# Side-chain preferences of a minibinder against a *Pseudomonas syringae* Dabb family protein

The target is a Dabb family protein from the *Pseudomonas syringae* group. Its site comprises a largely nonpolar face of β-strands, an adjoining helical segment bearing tryptophans, and loops that supply several charged side chains.

Target sequence: MILHLVFFKFHEPFQWCDNEVIEAEAATRRHPHHINEIAGWACGRNISVRKRAMDFVAMGLFESQEELSSFLIHPDHQDGVLKWQKIASWQVVDIDITSETTHWSGLLEGWADVVRSPLDALSVSR

The binder has 69 residues and presents two helices to this site.

Starting sequence: HHGGSTPAEDARYQRELQAIMQEMARAVMLFLDFVAESGKPSPAEIAQVERMLDDAFAQLRRLRARRRQ

A model of the two together, with the target as the first chain:
């Protein structure tokens, strides 16, 4: 079972009142209605006022890597990507949660390194 | 394999699942805030996020185990 996490940061001067942001959020919130491979879904706006805080999180639960891969190439997902590309950067983290003994401290340290790198600028998938 | 669930049971499962996933999202957003502030979270900050995620994932495993049987 895989937990797929996407963290969005708006490009300036975009903010939650902008129609393009609202449309991108709505597209992301609708994915579970159109994409059968999604086993669970949650989204949330970050209420933090810190300058460096991420603005939005999307989280998907997938039974396997195969279902996650199908989601990533699904036309409805790709439409969401096209909307977000105009207004935000994002970071992706995928976690295998099949094992109950996942050692979060090691994973979190690795995530800190990935988030600091411009990985999404070099390897963003459409 | 499993007996059918009712629409009310399905709705309850989805609400519980969504609540757990929102807890996980909050924990990960907090972690990213720590990274944004300092570049490398402290051991105490990592431990806080780890406790939140451990609790949420324990709830998720129990919820999914009840759903399957």
């Amino acid at each position: 079972m895989i937990l797929h996490l996407v963290f969005f940061k708006f490009h300036e001067p975009f903010q939650w009142c902008d129609n393009e942001v609202i449309e991108a959020e709505a597209a992301t919130r609708r994915h579970p209605h159109h994409i059968n491979e999604i086993a669970g879904w949650a989204c949330g706006r970050n209420i933090s006022v810190r300058k460096r805080a991420m603005d939005f999180v999307a989280m998907g639960l997938f039974e396997s890597q195969e279902e996650l891969s199908s989601f990533l190439i699904h036309p409805d997902h790709q439409d969401g990507v096209l909307k977000w590309q105009k207004i935000a950067s994002w970071q992706v983290v995928d976690i295998d949660i099949t094992s109950e003994t996942t050692h979060w401290s090691g994973l979190l340290e690795g995530w800190a390194d990935v988030v600091r790198s411009p990985l999404d600028a070099l390897s963003v998938s459409r | 394999h499993h007996g059918g669930s009712t629409p009310a049971e399905d709705a309850r499962y989805q609400r519980e699942l969504q609540a757990i996933m929102q807890e996980m999202a909050r924990a990960v957003m907090l972690f990213l805030d720590f990274v944004a502030e300092s570049g490398k979270p402290s051991p105490a900050e990592i431990a806080q996020v780890e406790r939140m995620l451990d609790d949420a994932f324990a709830q998720l495993r129990r919820l999914r185990a009840r759903r399957r049987q």

In the starting design, helix 1 crosses the target's strands and reaches the loop containing target R50 and R52, while helix 2 runs beside target W104 and L108. All structures and binding outcomes described here are computed, and none comes from an experiment. Each candidate is made from the running best, initially the starting design, and compared with it.

## 1. L32A

L32A, in helix 1, leaves predicted binding about the same and is not kept. The leucine touches target F7, M54 and V115, whereas alanine only grazes M54. Removing nonpolar contact would usually carry a cost, and the contacts do not explain why none appears here.

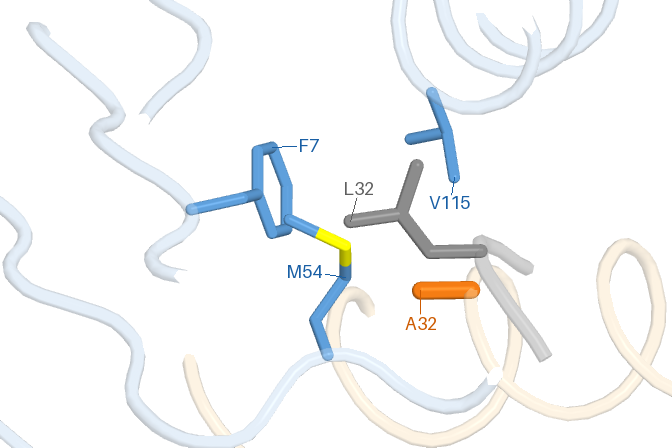
Binder mutation L32A, with the old side chain in gray, the new one in orange, and target F7, M54 and V115 in blue. Only one of the repeated predictions is pictured each time, with dashes for its possible hydrogen bonds; only those that persist from model to model count as bonds in the text.

## 2. R64Q

The calculation is indifferent to R64Q in helix 2, so the starting design stands. Glutamine preserves the contact with target M1 but, being uncharged, gives up the salt bridge to target E63. That ion pair appears to contribute little.

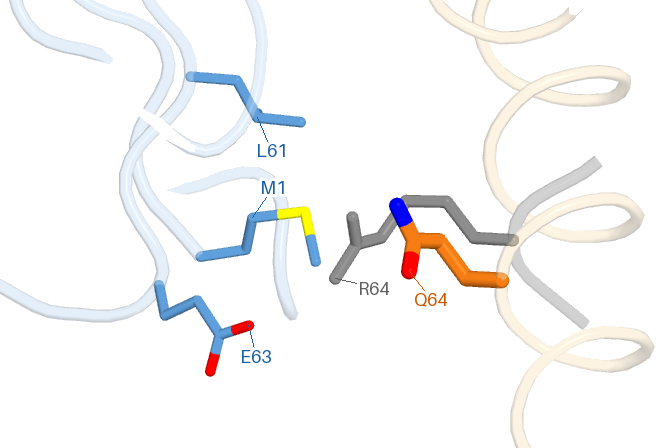
Binder mutation R64Q beside target M1, L61 and E63.

## 3. F31M and A36Y

With F31M and A36Y together in helix 1, the modelled interface deteriorates, and both are set aside. Methionine retains the phenylalanine's contacts with target L108 and W111 but loses A112. Tyrosine reaches target R50, A53 and V115, while the alanine's contact and backbone hydrogen bond with target R52 disappear. Either loss could be responsible.

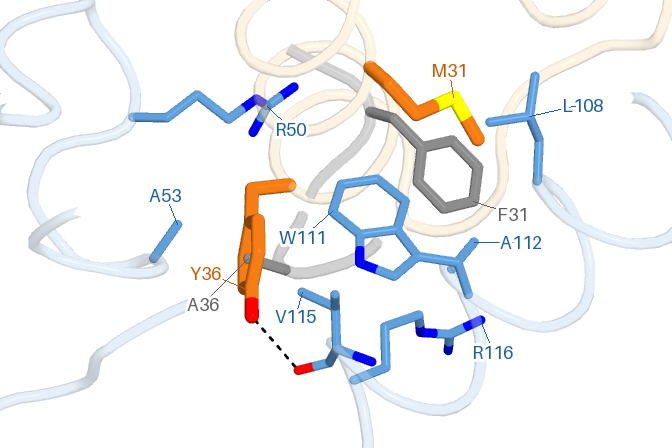
Binder mutations F31M and A36Y among target R50, A53, L108, W111, A112 and V115.

## 4. R61H

R61H, in helix 2, is favored by the calculation and enters the running best. Arginine only brushes target E100, whereas histidine rests against it. Elsewhere, binder A36, L53 and F57 gain contacts with target A53, L108 and T102, respectively. A compact ring may fit beside this target loop better than a long, flexible chain, letting the helix settle.

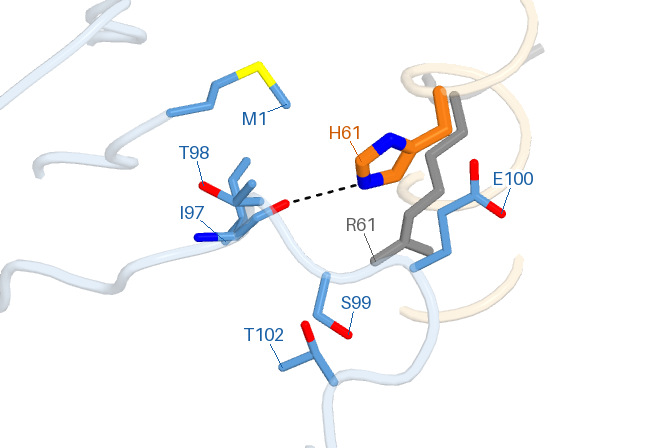
Binder mutation R61H near target I97, T98, E100 and T102.

## 5. M29F and R64K

Pairing M29F in helix 1 with R64K is disfavored, and the running best stands. Phenylalanine keeps the methionine's contact with target V57 but exchanges N46 for G44, and the recently gained contacts of binder L53 and F57 vanish. Lysine reproduces the arginine's interactions with target M1 and E63. The rigid aromatic ring is therefore the likelier cause, although it is not tested alone.

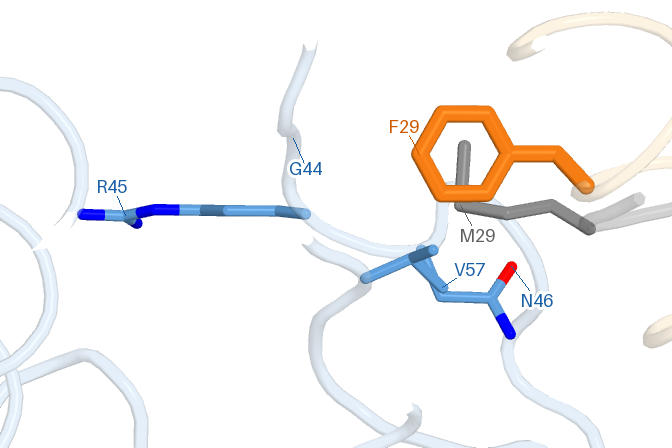
Binder mutation M29F with target G44, R45, N46 and V57.

## 6. M29L and E50A

The modelled interface improves with M29L and E50A, and both are carried forward alongside R61H. Leucine holds target N46 and V57 and adds G44, suggesting that a branched aliphatic chain suits this part of the sheet. In helix 2, alanine stays against target W104 and S105, though it lacks the glutamate's hydrogen bond to the S105 backbone. Removing a charge beside the tryptophan may help, but neither mutation can be credited separately.

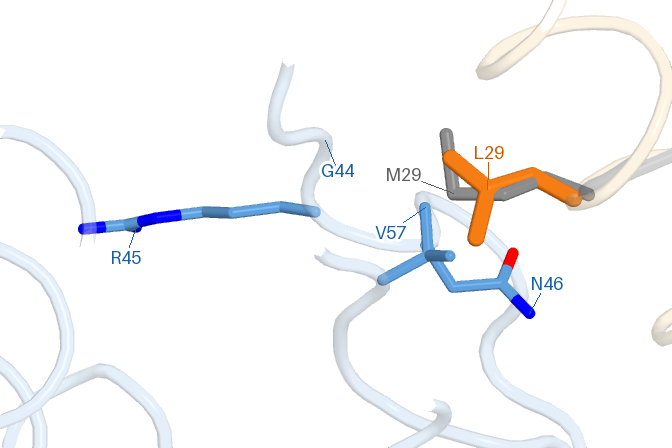
Binder mutation M29L with target G44, R45, N46 and V57.

## 7. L53A

The calculation disfavors L53A in helix 2, and leucine is retained. Leucine spans target W104 and L108, while alanine reaches only W104. New interactions between binder D54 and target W104 evidently do not compensate, which suggests that this helical surface needs a sizeable nonpolar partner.

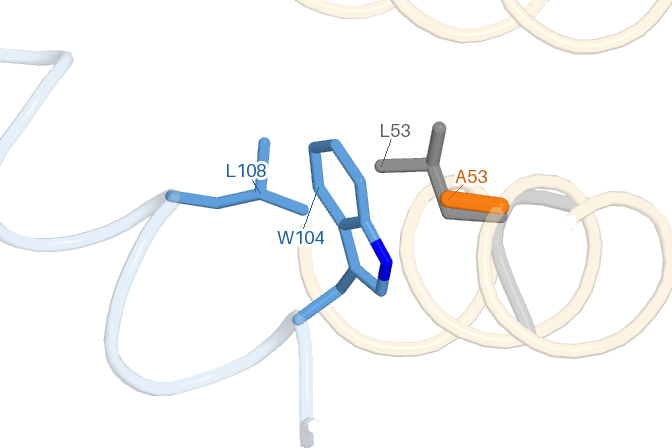
Binder mutation L53A facing target W104 and L108.

## 8. Q18H and D33S

Combining Q18H and D33S in helix 1 makes no appreciable difference to the prediction, and neither is adopted. Glutamine forms a hydrogen bond to the backbone of target W41, a residue that histidine scarcely reaches. Serine replaces the aspartate's hydrogen bond to target S48 and salt bridge to target R50 with a hydrogen bond to target N46. The changes may each be harmless, or they may offset one another.

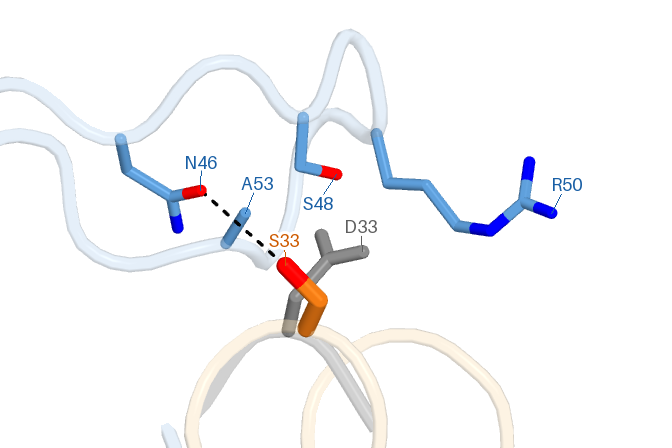
Binder mutation D33S near target N46, S48, R50 and A53.

## 9. Q18L

Q18L is strongly disfavored by the calculation and is dropped. Leucine cannot make the side-chain hydrogen bond to target W41 and hardly meets that residue, and binder V28 also loses target L5. The missing bond is unlikely to be the whole explanation, since the histidine candidate lacks it too. A preference for polar side chains beside this strand's backbone would fit both results.

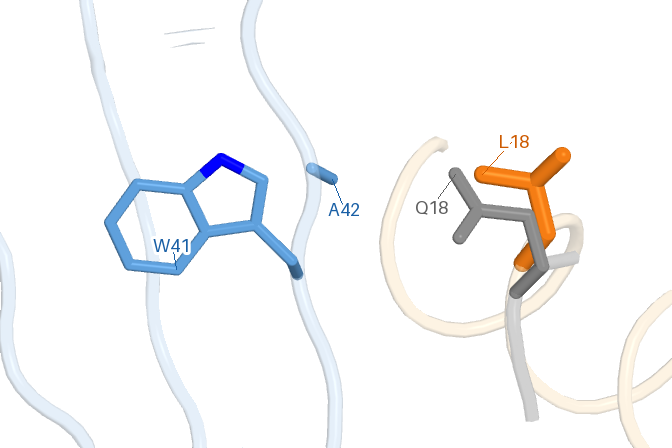
Binder mutation Q18L beside target W41 and A42.

## 10. Q18V and V28W

With Q18V and V28W in helix 1, the modelled interface deteriorates sharply, leaving the running best unchanged. Valine at position 18 forfeits the hydrogen bond and has no lasting contact with the target. At position 28, tryptophan keeps target L5 and F7 and extends to M59, I95, W104, L108 and W111. It may crowd the space between sheet and helix, but a nonpolar residue at position 18 could account for the decline by itself.

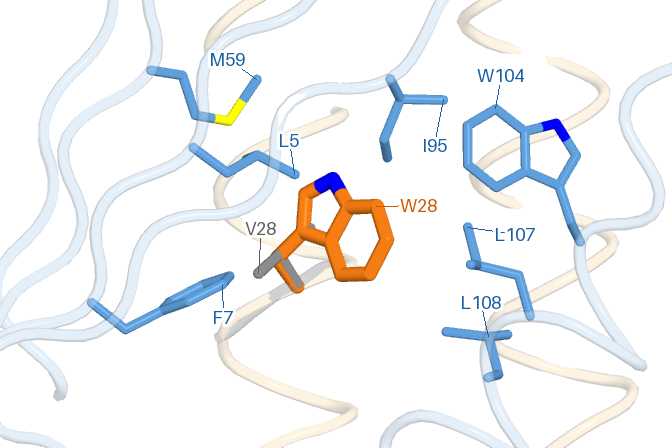
Binder mutation V28W among target L5, F7, M59, I95, W104 and L108.

## 11. Q22W

The calculation strongly disfavors Q22W in helix 1, so glutamine stays. The glutamine lies against target A42, whereas tryptophan lies farther along the strand at C43 and G44, and binder H61 loses target T98. A bulky indole may be hard to accommodate here, although the contacts alone do not explain so large a penalty.

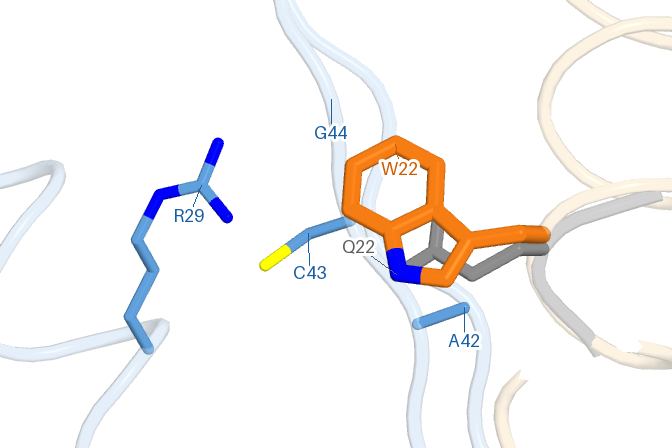
Binder mutation Q22W near target R29, A42, C43 and G44.

## 12. A50I and R64K

The candidate carrying A50I and R64K in helix 2 is disfavored and goes no further. Isoleucine adds target L108 to the alanine's contacts with W104 and S105, but binder I46 parts from target E109, and binder H61 from target T98. Lysine again preserves the arginine's interactions. The β-branched isoleucine may displace the helix, though lysine is not cleared, as both candidates containing it fare worse.

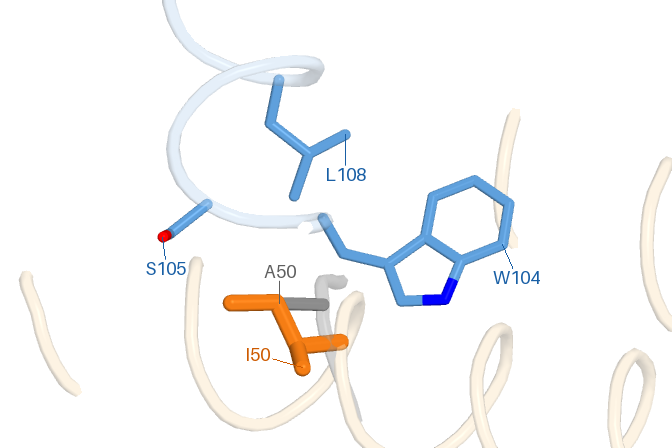
Binder mutation A50I facing target W104, S105 and L108.

## 13. E45Q

Predicted binding is essentially unchanged by E45Q in helix 2, and the mutation is not retained. Neither glutamate nor glutamine makes a persistent contact with the target, so the charge at this position probably matters little to the interface.

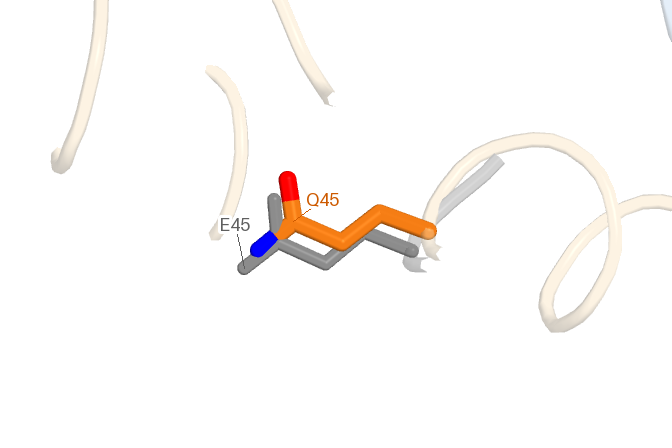
Binder mutation E45Q, with no target residue near enough to be drawn.

## 14. L32M

L32M comes out level with the running best, which keeps its leucine. Methionine maintains the contacts with target F7 and M54 and also reaches V115. Taken with the alanine result, this suggests that position 32 tolerates nonpolar side chains of quite different lengths.

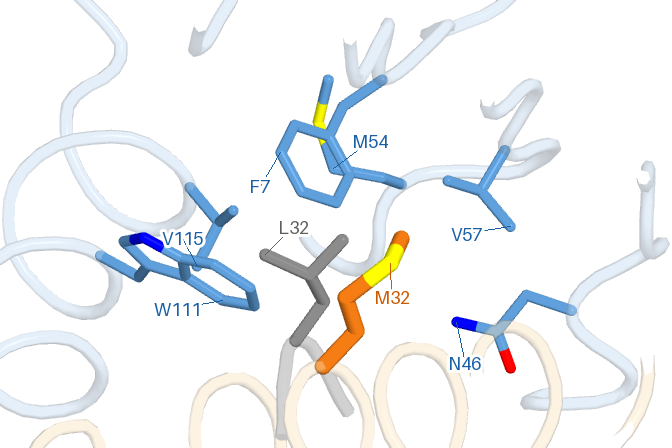
Binder mutation L32M among target F7, M54, W111 and V115.

## 15. M21Y and R64Y

M21Y in helix 1, combined with R64Y, is heavily disfavored and is discarded. The calculation cannot place this binder reliably, so no contacts can be assigned to either tyrosine. In the running best, binder M21 nestles against target W41, M59, G60 and L61, while binder R64 meets target M1 and E63. A rigid, hydroxyl-bearing ring plausibly fits the sheet less well than flexible methionine, but a contribution from R64Y cannot be excluded.

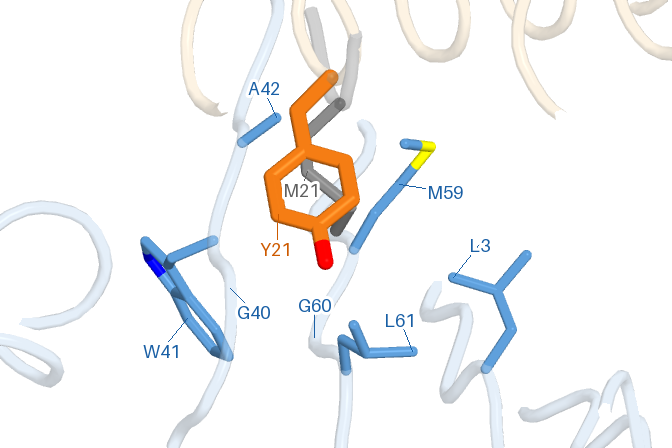
Binder mutation M21Y with target G40, W41, M59, G60 and L61.

## 16. A36Q

A36Q is neither favored nor disfavored, and alanine remains. Near the end of helix 1, alanine touches target R52 and A53 and makes a backbone hydrogen bond to R52. Glutamine lies along target R50, K51 and R52, bonding to the backbone of K51 and R52. The cost of ordering and desolvating a longer polar chain may cancel that gain.

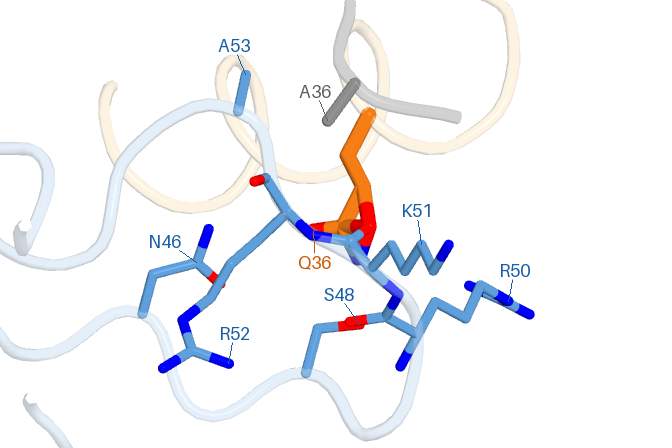
Binder mutation A36Q beside target R50, K51, R52 and A53.

## 17. L29W

The modelled interface deteriorates with L29W, and leucine is kept. Tryptophan retains target G44, N46 and V57 and adds R45 and F56, yet binder V28 loses target L5 and binder A36 no longer rests against target R52. As with the phenylalanine candidate, an aromatic ring here seems to disturb the fit elsewhere.

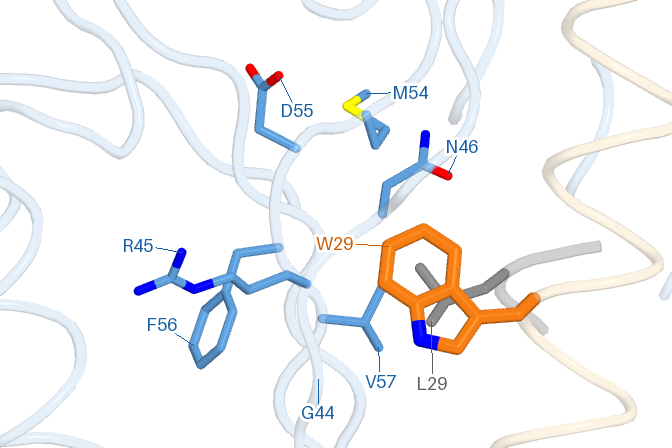
Binder mutation L29W among target G44, R45, N46, F56 and V57.

## 18. R64V

R64V leaves the prediction much as it was and is not carried forward. Valine still touches target M1 but has no salt bridge to target E63. This agrees with the glutamine result and strengthens the inference that the ion pair is dispensable.

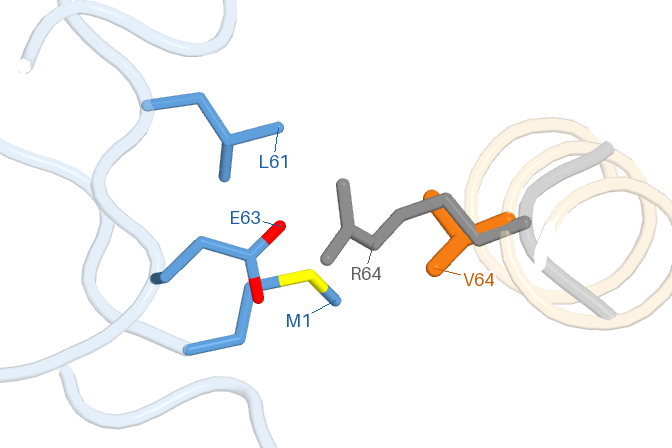
Binder mutation R64V beside target M1, L61 and E63.

## 19. A25L

The calculation favors A25L in helix 1, making this candidate the running best. Alanine only skims target A42, V57 and M59, whereas leucine sits against all of them and also reaches C43 and G44. Neighboring contacts shift: binder V28 exchanges target L5 for V57, and binder L29 gives up target G44. Leucine probably fills a nonpolar space over the sheet that alanine leaves vacant.

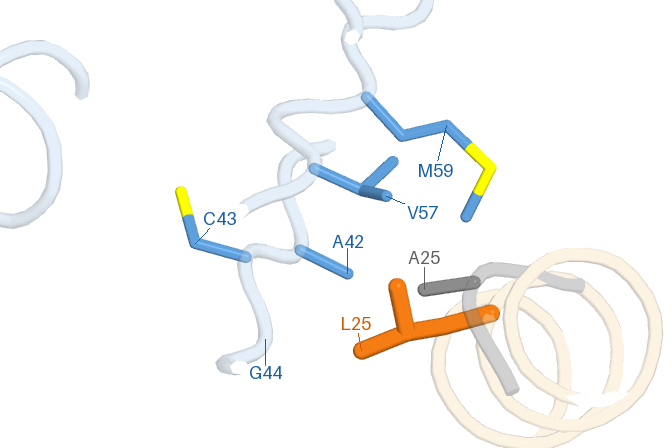
Binder mutation A25L with target A42, C43, G44, V57 and M59.

## The best design and the target's preferences

The best design overall carries A25L, M29L, E50A and R61H. The calculation favors it over the start by a wide margin and predicts its interface with confidence.

Final sequence: HHGGSTPAEDARYQRELQAIMQEMLRAVLLFLDFVAESGKPSPAEIAQVARMLDDAFAQLHRLRARRRQ

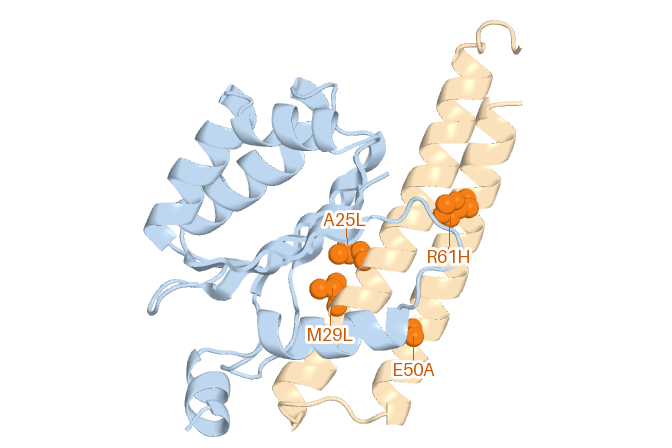
The whole final complex, with the target in pale blue, the binder in pale orange, and side chains that differ from the start as orange spheres.

The predictions favor a helix 1 that covers the target's sheet with medium-sized nonpolar side chains: binder M21 against target W41, M59 and L61, binder L25 against target A42 to G44, V57 and M59, and binder V28 and L29 alongside. They also favor a polar residue at binder position 18, where glutamine bonds to the backbone of target W41. Farther along, binder F31 meets target L108, W111 and A112, while binder A36 and E37 engage the target's R50 to R52 loop.

On helix 2, the preferred arrangement places a small alanine at position 50 and a leucine at 53 against the helix bearing target W104, with F57 nearby and a histidine at 61 beside target E100. The support for binder L25, L53 and H61 comes from single mutations, whereas that for A50 comes only from pairs. Binder positions 32, 45 and 64 tolerate the single substitutions tried, without gain.

The predictions argue against aliphatic residues at binder position 18, trimming L53 to alanine, and tryptophan at 22 or 29. Less certainly, they also discourage aromatic rings at 21, 28 and 36. In these models, the target rewards filling a vacant space with a moderately sized side chain, and no candidate that introduces tryptophan, tyrosine or phenylalanine is favored.